Engineer: The target is lysozyme, with this sequence: MSKIIQILTYEEGYKDRPYIDTEGYPTVACGIVIGPKDASLVNYQFTVPKTVGDIWMQKMLDDKIQLMNTRPSIVAALKQCNPARADVLYSMAYQLGVDGLAAFKNTLVMISNGHFDGAAEGMLSSLWARQTPQRAKRLAQVMRSGTYDAYQGVI
The starting design is a 63-residue minibinder: MSADKRRVRRVEFIIRYGGKTHVLTVDFDESDRRSPEEAFDAIRSFFRKIFEEDDDLDERLIR

Modelled complex:
């Protein structure tokens, strides 16, 4: 039912060697930060096989989910979500951190009341949506529709 | 049909940080369901020890 691993694999991509992300952080696998900002990649000599990287992503996601379950506003929103809408919240927590997701207070309230069109609009008017507009558009469509249609053919 | 031997891969992580060179060697067998989990546990411990004092690192870094 949940497709969160396929969504994160699509949205984050997979790089088996260290690279510098768009914010200047050394990164590997499915968007995993491996050191401080502006680190030199010559200091990071390794390759992460995909099967290990998939475990890494799942473990980070599990840790994020446990932390999400300690936040009443996120729990209330998750209670109103089918699997597709829950995956939106999981994807946002992976990308932004749990505190970053929790900062979407009005959006989370709208979700907890079943107002999914309003929640999708809140997602699209954020700084996050300006920084990653195509990802935000896909996730907002999942939130609005409760389906994975925005990912059809890519997951 | 000849018998095929499973191949254990050896993966080496070399990280230079804090004036030290940190090395982890992990043996990895993709055909063993437990091998990726064990490799990840070793990698998590390795990164945790390297960065345990740096509170300003991105929360996506495992510790």
């Amino acid at each position: 039912m949940s497709k969160i691993i396929q969504i994160l694999t699509y949205e984050e991509g997979y790089k088996d060697r260290p690279y510098i992300d768009t914010e200047g952080y050394p990164t590997v696998a499915c968007g995993i930060v491996i050191g401080p900002k502006d680190a030199s990649l010559v200091n990071y000599q390794f390759t992460v096989p995909k099967t290990v990287g998939d475990i890494w992503m799942q473990k980070m996601l599990d840790d994020k989910i446990q932390l999400m379950n300690t936040r009443p506003s996120i729990v209330a929103a998750l209670k109103q979500c089918n699997p597709a809408r829950a995956d939106v919240l999981y994807s946002m927590a992976y990308q932004l951190g749990v505190d970053g997701l929790a900062a979407f207070k009005n959006t989370l309230v709208m979700i907890s009341n079943g107002h999914f069109d309003g929640a999708a609009e809140g997602m699209l008017s954020s700084l996050w949506a300006r920084q990653t507009p195509q990802r935000a558009k896909r996730l907002a469509q999942v939130m609005r529709s409760g389906t994975y249609d925005a990912y059809q053919g890519v997951i | 049909m000849s018998a095929d031997k499973r191949r254990v891969r050896r993966v080496e992580f070399i990280i230079r940080y804090g004036g030290k060179t940190h090395v982890l060697t992990v043996d990895f067998d993709e055909s063993d369901r437990r091998s990726p989990e064990e490799a990840f546990d070793a990698i998590r411990s390795f990164f945790r020890k390297i960065f345990e004092e740096d509170d300003d690192l991105d929360e996506r870094l495992i510790r």

Analyst: Every structure and outcome here comes from computation, and no binding has been measured.

Engineer: What does F to V at binder position 40 do?

Analyst: It is predicted to stabilize the complex, and this mutant becomes the current lead. F40, in the binder's helix, lies against target I55, W56 and K59. Valine keeps those contacts and adds target V52. Nearby, binder D41 gains a salt bridge to target K59 and binder R44 settles against target W56, while binder F51 reaches target P36. A smaller hydrophobic side chain probably lets the helices fit together more closely.

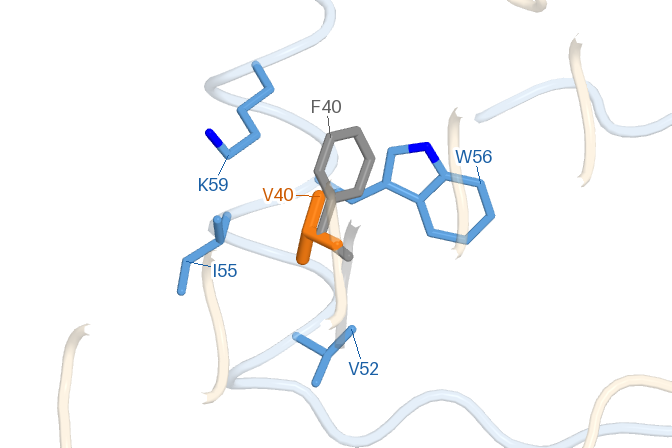
F to V at position 40 beside target V52, I55, W56 and K59, with the old side chain gray, the new one orange and the target's residues blue. Here and below, any dashes link polar atoms that lie close in one sampled model; the discussion ignores those that don't recur across predictions.

Engineer: How about F to D at position 13, F to Y at 28 and L to A at 61 together?

Analyst: They are predicted to destabilize the complex severely, leaving no reliable binding pose. In the lead, binder F13 rests on target F46 and V48, binder F28 on target V52, and binder L61 on target V33. Putting a charge against the F46 patch is a plausible cause, but the mutations come together, so none can be singled out.

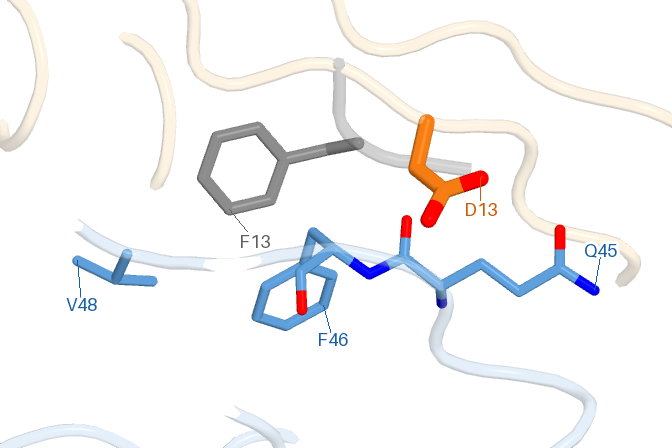
F to D at position 13, overlaid on the lead's pose near target Q45, F46 and V48.

Engineer: And E to H at position 30, F to M at 51 and E to W at 59?

Analyst: A large destabilization is predicted, with no dependable placement of the binder. Binder E30 only grazes target T51, and binder E59 sits near the like-charged target D99, so neither seems to offer much. Binder F51, however, covers target I34, G35 and P36. Flexible methionine may replace that flat ring poorly, though the other mutations could contribute.

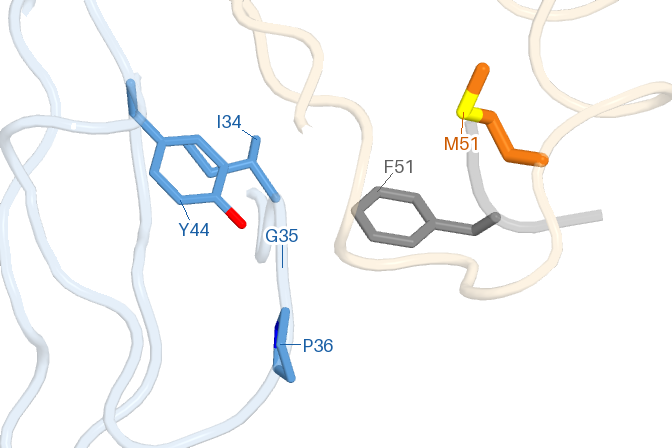
F to M at position 51, overlaid on the lead's pose near target I34, G35, P36 and Y44.

Engineer: What follows from E to R at position 12, F to V at 13 and R to V at 60?

Analyst: This mutant is predicted to destabilize the complex greatly, and its pose is uncertain. Binder E12 merely brushes target Q45 and F46, while binder R60 leans on target Y25. Valine at 13 stays hydrophobic but may be too short to span target F46 and V48 as phenylalanine does. That is a suspicion, since position 13 does not change alone.

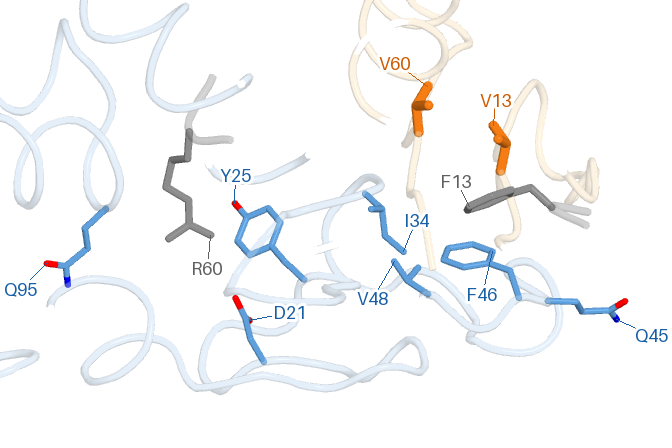
R to V at position 60 and F to V at 13, overlaid on the lead's pose near target Y25, F46 and V48.

Engineer: What about V to R at position 40 by itself?

Analyst: The prediction is a strongly destabilized complex with no trustworthy pose. Binder V40 nestles among target V52, I55, W56 and K59. Arginine would bring a long, positively charged side chain into largely nonpolar surroundings, next to a lysine. Since phenylalanine is accommodated here, charge seems a likelier problem than size alone.

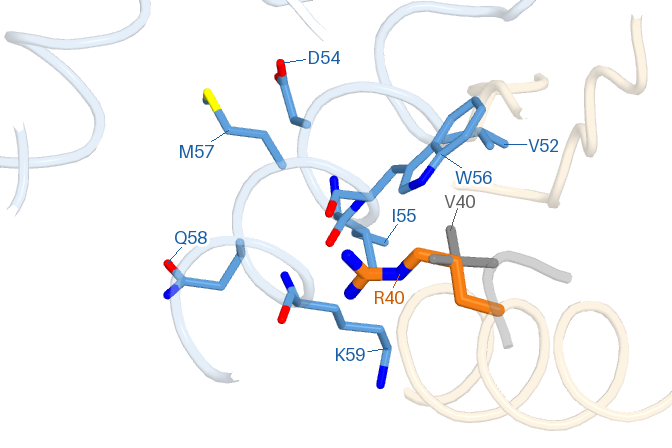
V to R at position 40, overlaid on the lead's pose near target V52, I55, W56 and K59.

Engineer: How does I to Q at position 15 fare?

Analyst: It is predicted to destabilize the complex sharply, and no convincing pose remains. Binder I15, on the first strand, presses against target Y44 and F46. Glutamine puts a polar amide against those rings, where it would probably shed water without finding good hydrogen-bond partners.

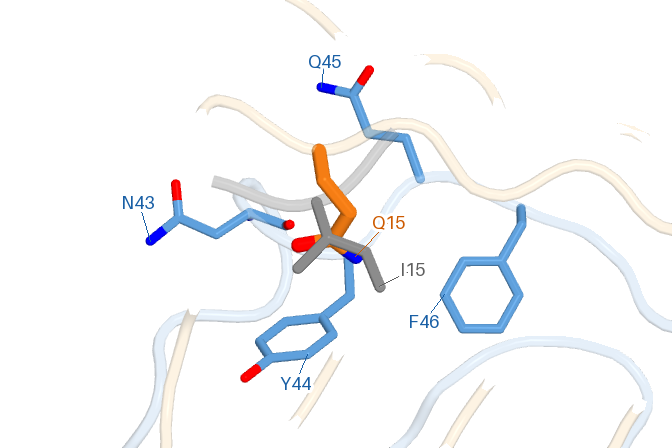
I to Q at position 15, overlaid on the lead's pose near target N43, Y44, Q45 and F46.

Engineer: And I to Y at position 15?

Analyst: Tyrosine is also predicted to destabilize the complex heavily, with the binder's placement unresolved. It offers plenty of nonpolar surface, but its ring may not fit where isoleucine meets target Y44 and F46. Extra bulk could pry the binder strand away from the target backbone it pairs with.

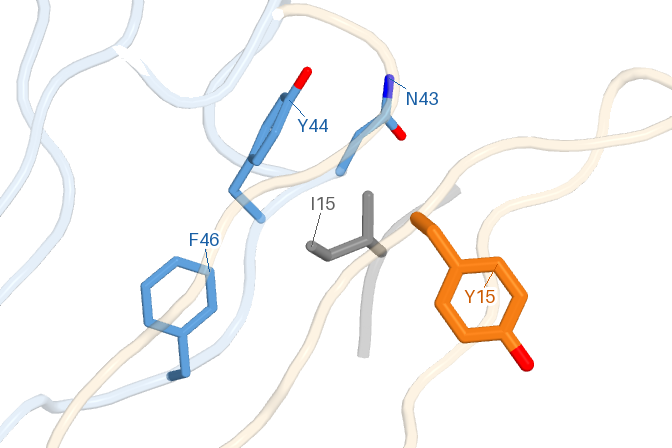
I to Y at position 15, overlaid on the lead's pose near target N43, Y44 and F46.

Engineer: What happens with Y to A at position 17, E to Q at 30 and R to I at 60?

Analyst: Together they are predicted to destabilize the complex profoundly, and no pose is credible. Alanine removes the ring that binder Y17 lays on target P36, and isoleucine replaces the long arginine that reaches target Y25. Either loss could matter more than the faint contact of binder E30 with target T51, but their effects cannot be separated.

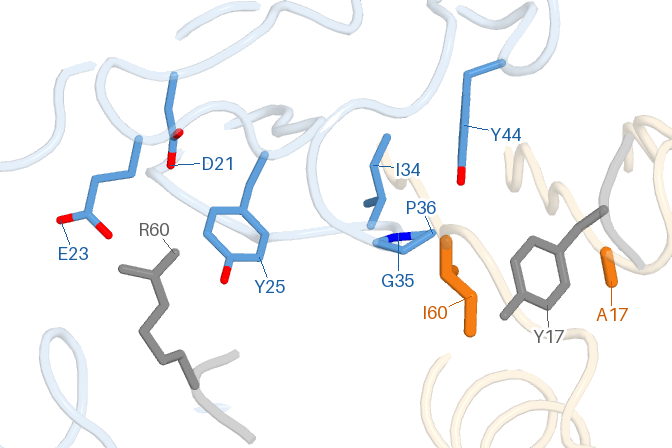
R to I at position 60 and Y to A at 17, overlaid on the lead's pose near target Y25 and P36.

Engineer: What does I to Q at position 43 do?

Analyst: This single mutation is predicted to destabilize the complex drastically, leaving no well-defined pose. I43, in the binder's helix, sits against target W56. A polar amide is probably a poor substitute for hydrocarbon against that indole ring, and it might disturb the binder's own packing too.

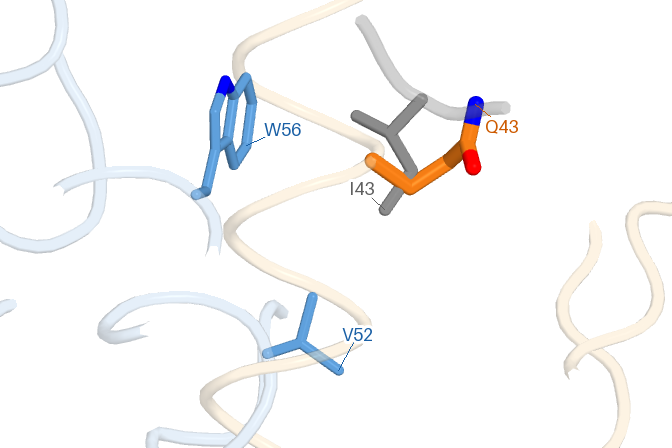
I to Q at position 43, overlaid on the lead's pose near target V52 and W56.

Engineer: How about R to H at position 44?

Analyst: Histidine is predicted to destabilize the complex. Binder R44 runs along target W56, K59 and M60 and ends in a salt bridge with target D63. Histidine still touches K59 and hydrogen-bonds to D63, but loses the salt bridge and the contacts with W56 and M60. Binder R16 also loses a hydrogen bond to the backbone of target V42. Arginine seems to suit this spot by supplying both a long stem and a charged tip.

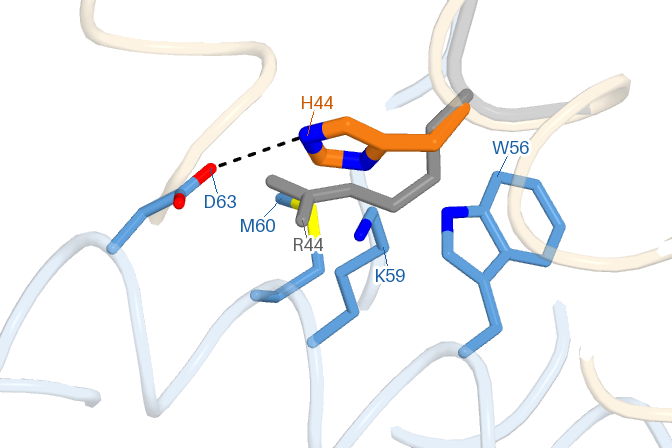
R to H at position 44 beside target W56, K59, M60 and D63.

Engineer: And I to S at position 15?

Analyst: Serine is predicted to destabilize the complex severely, without a reliable pose. Small and polar, it would leave target Y44 and F46 poorly covered. Taken with glutamine and tyrosine, this suggests that binder position 15 needs a compact, nonpolar side chain.

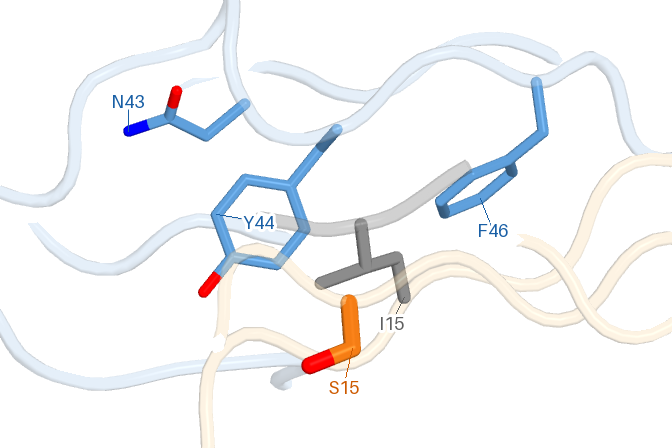
I to S at position 15, overlaid on the lead's pose near target N43, Y44 and F46.

Engineer: What comes of E to Y at position 37, V to D at 40 and R to E at 60?

Analyst: The combination is predicted to destabilize the complex, and the binder shifts. Binder Y37 leaves target I55 for K59 and D62, hydrogen-bonding to the latter. Binder D40 gains a hydrogen bond to target W56 and a salt bridge with K59, but gives up V52 and I55 and lies near the like-charged D63. Binder E60 loses target Y25. On the strand, binder R9 and V11 slide from target P49 to V52, and binder F13 loses target V48. The new polar bonds apparently fail to repay the lost packing, though no single mutation can be blamed.

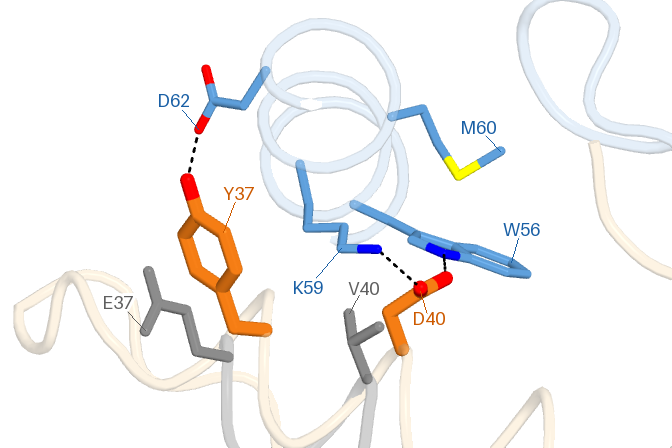
V to D at position 40 and E to Y at 37, with the old binder overlaid on the new pose, near target W56, K59, M60 and D62.

Engineer: What about F to Y at position 51?

Analyst: Tyrosine is predicted to stabilize the complex, so this mutant becomes the current lead, carrying V40 with it. The ring still covers target I34, G35 and P36, and the added hydroxyl hydrogen-bonds to the backbone of target I34 and to target Y44. The benefit likely comes from adding polar bonds without sacrificing packing.

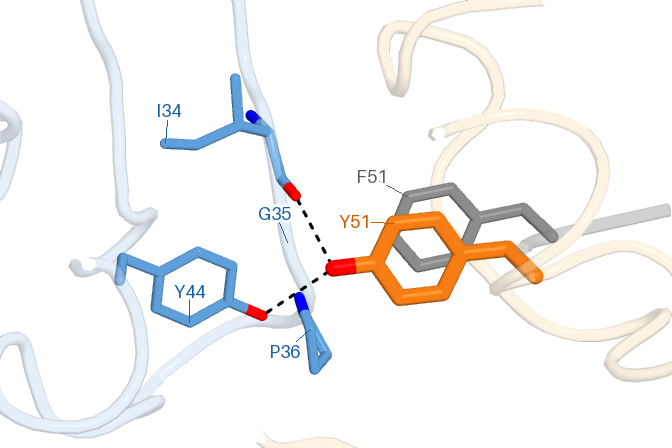
F to Y at position 51 beside target I34, G35, P36 and Y44.

Engineer: How does D to P at position 55 fare?

Analyst: The complex is predicted to be about as stable as before, so the current lead stays. This binder loop position has no lasting contact with the target as either residue, and the loop seems to tolerate proline's rigidity.

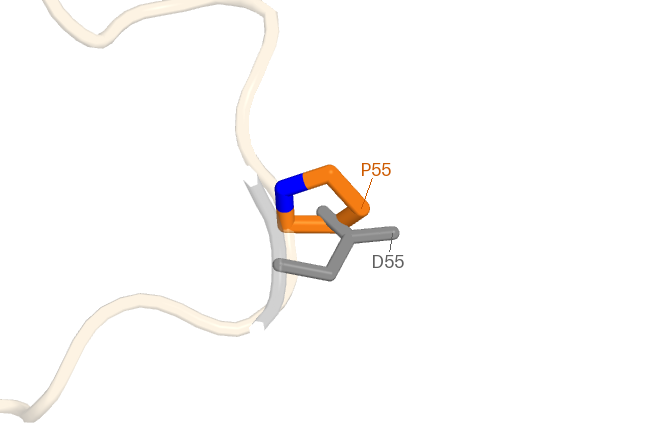
D to P at position 55, with no target residue close enough to be drawn.

Engineer: And V to L at position 11, I to V at 15 and L to V at 61?

Analyst: These are predicted to stabilize the complex, and all three enter the current lead. Binder L11 keeps target P49 and extends to V52. Binder V15 retains target Y44 and F46, consistent with a need for compact hydrocarbon there. Binder V61 keeps target G35 but lets go of V33 and I34, while binder I62 picks up target I34 and binder L57 meets target P36. The binder's tail may be settling into a better fit, but the credit belongs to the set.

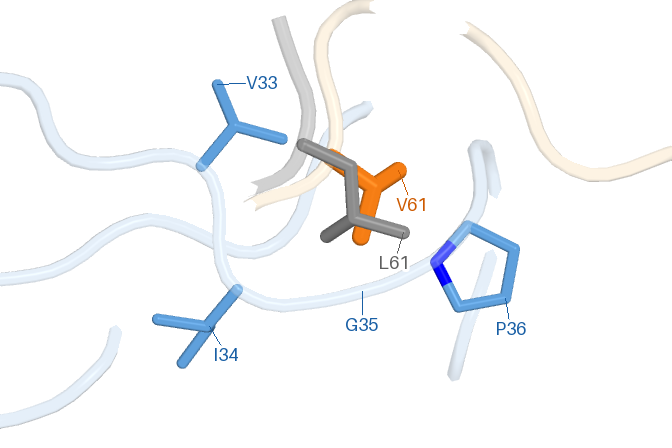
L to V at position 61 beside target V33, I34, G35 and P36.

Engineer: What does E to T at position 12 do?

Analyst: Predicted stability is essentially unchanged, and the mutation is not kept. Either side chain on the binder only skims target Q45 and F46, which probably explains the indifference.

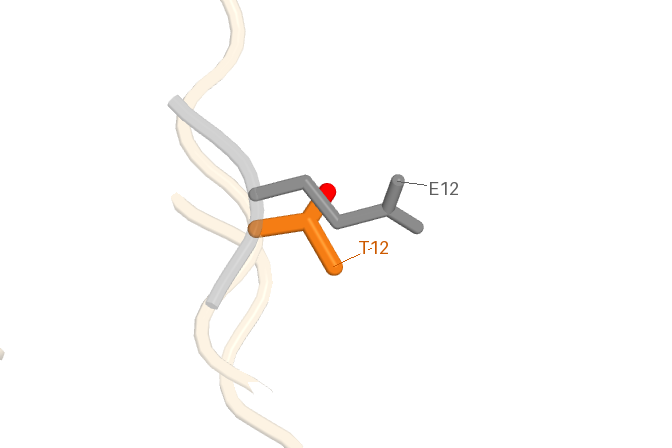
E to T at position 12, with no target residue close enough to be drawn.

Engineer: Which design comes out best overall?

Analyst: The current lead, with V to L at position 11, I to V at 15, F to V at 40, F to Y at 51 and L to V at 61. It is predicted to form a far more stable complex than the starting design, with a confidently modelled interface.

Its sequence is: MSADKRRVRRLEFIVRYGGKTHVLTVDFDESDRRSPEEAVDAIRSFFRKIYEEDDDLDERVIR

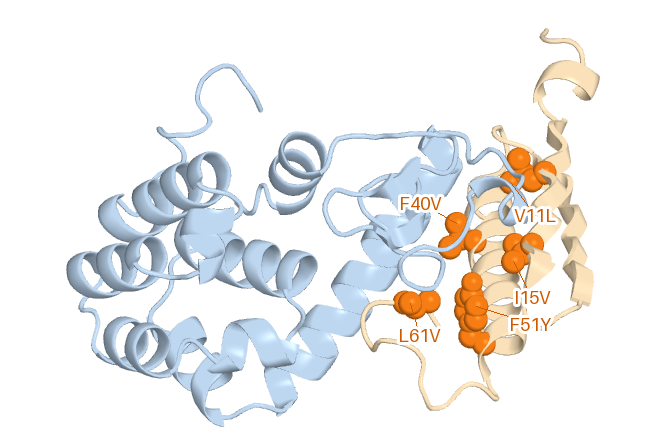
The whole final complex, with the target pale blue, the binder pale orange and the side chains that differ from the start as orange spheres.

Engineer: What does this target want from a binder?

Analyst: The predictions favor a strand that pairs with the target's backbone, through binder I14 and R16 against target Q45 and N43, and lays nonpolar side chains over target Y44, F46, V48 and P49. Binder position 15 does best with isoleucine or valine. F13 and L11 extend that surface, although neither is tested alone.

On the binder's helix, they favor small, hydrophobic V40 and nonpolar I43 against target W56, with F47 alongside. At the margin, binder R44 pairs with target D63 and binder D41 with target K59. Tyrosine at binder position 51 both covers target I34 and makes hydrogen bonds, while the binder's tail adds R60 on target Y25 and I62 on target I32, I34 and W56.

Binder positions 12 and 55 tolerate threonine and proline, respectively, without benefit. The predictions argue against polar or bulky residues at 15, charge at 40, a polar amide at 43 and trading arginine for histidine at 44. They favor added hydrogen bonds where the hydrophobic packing stays intact.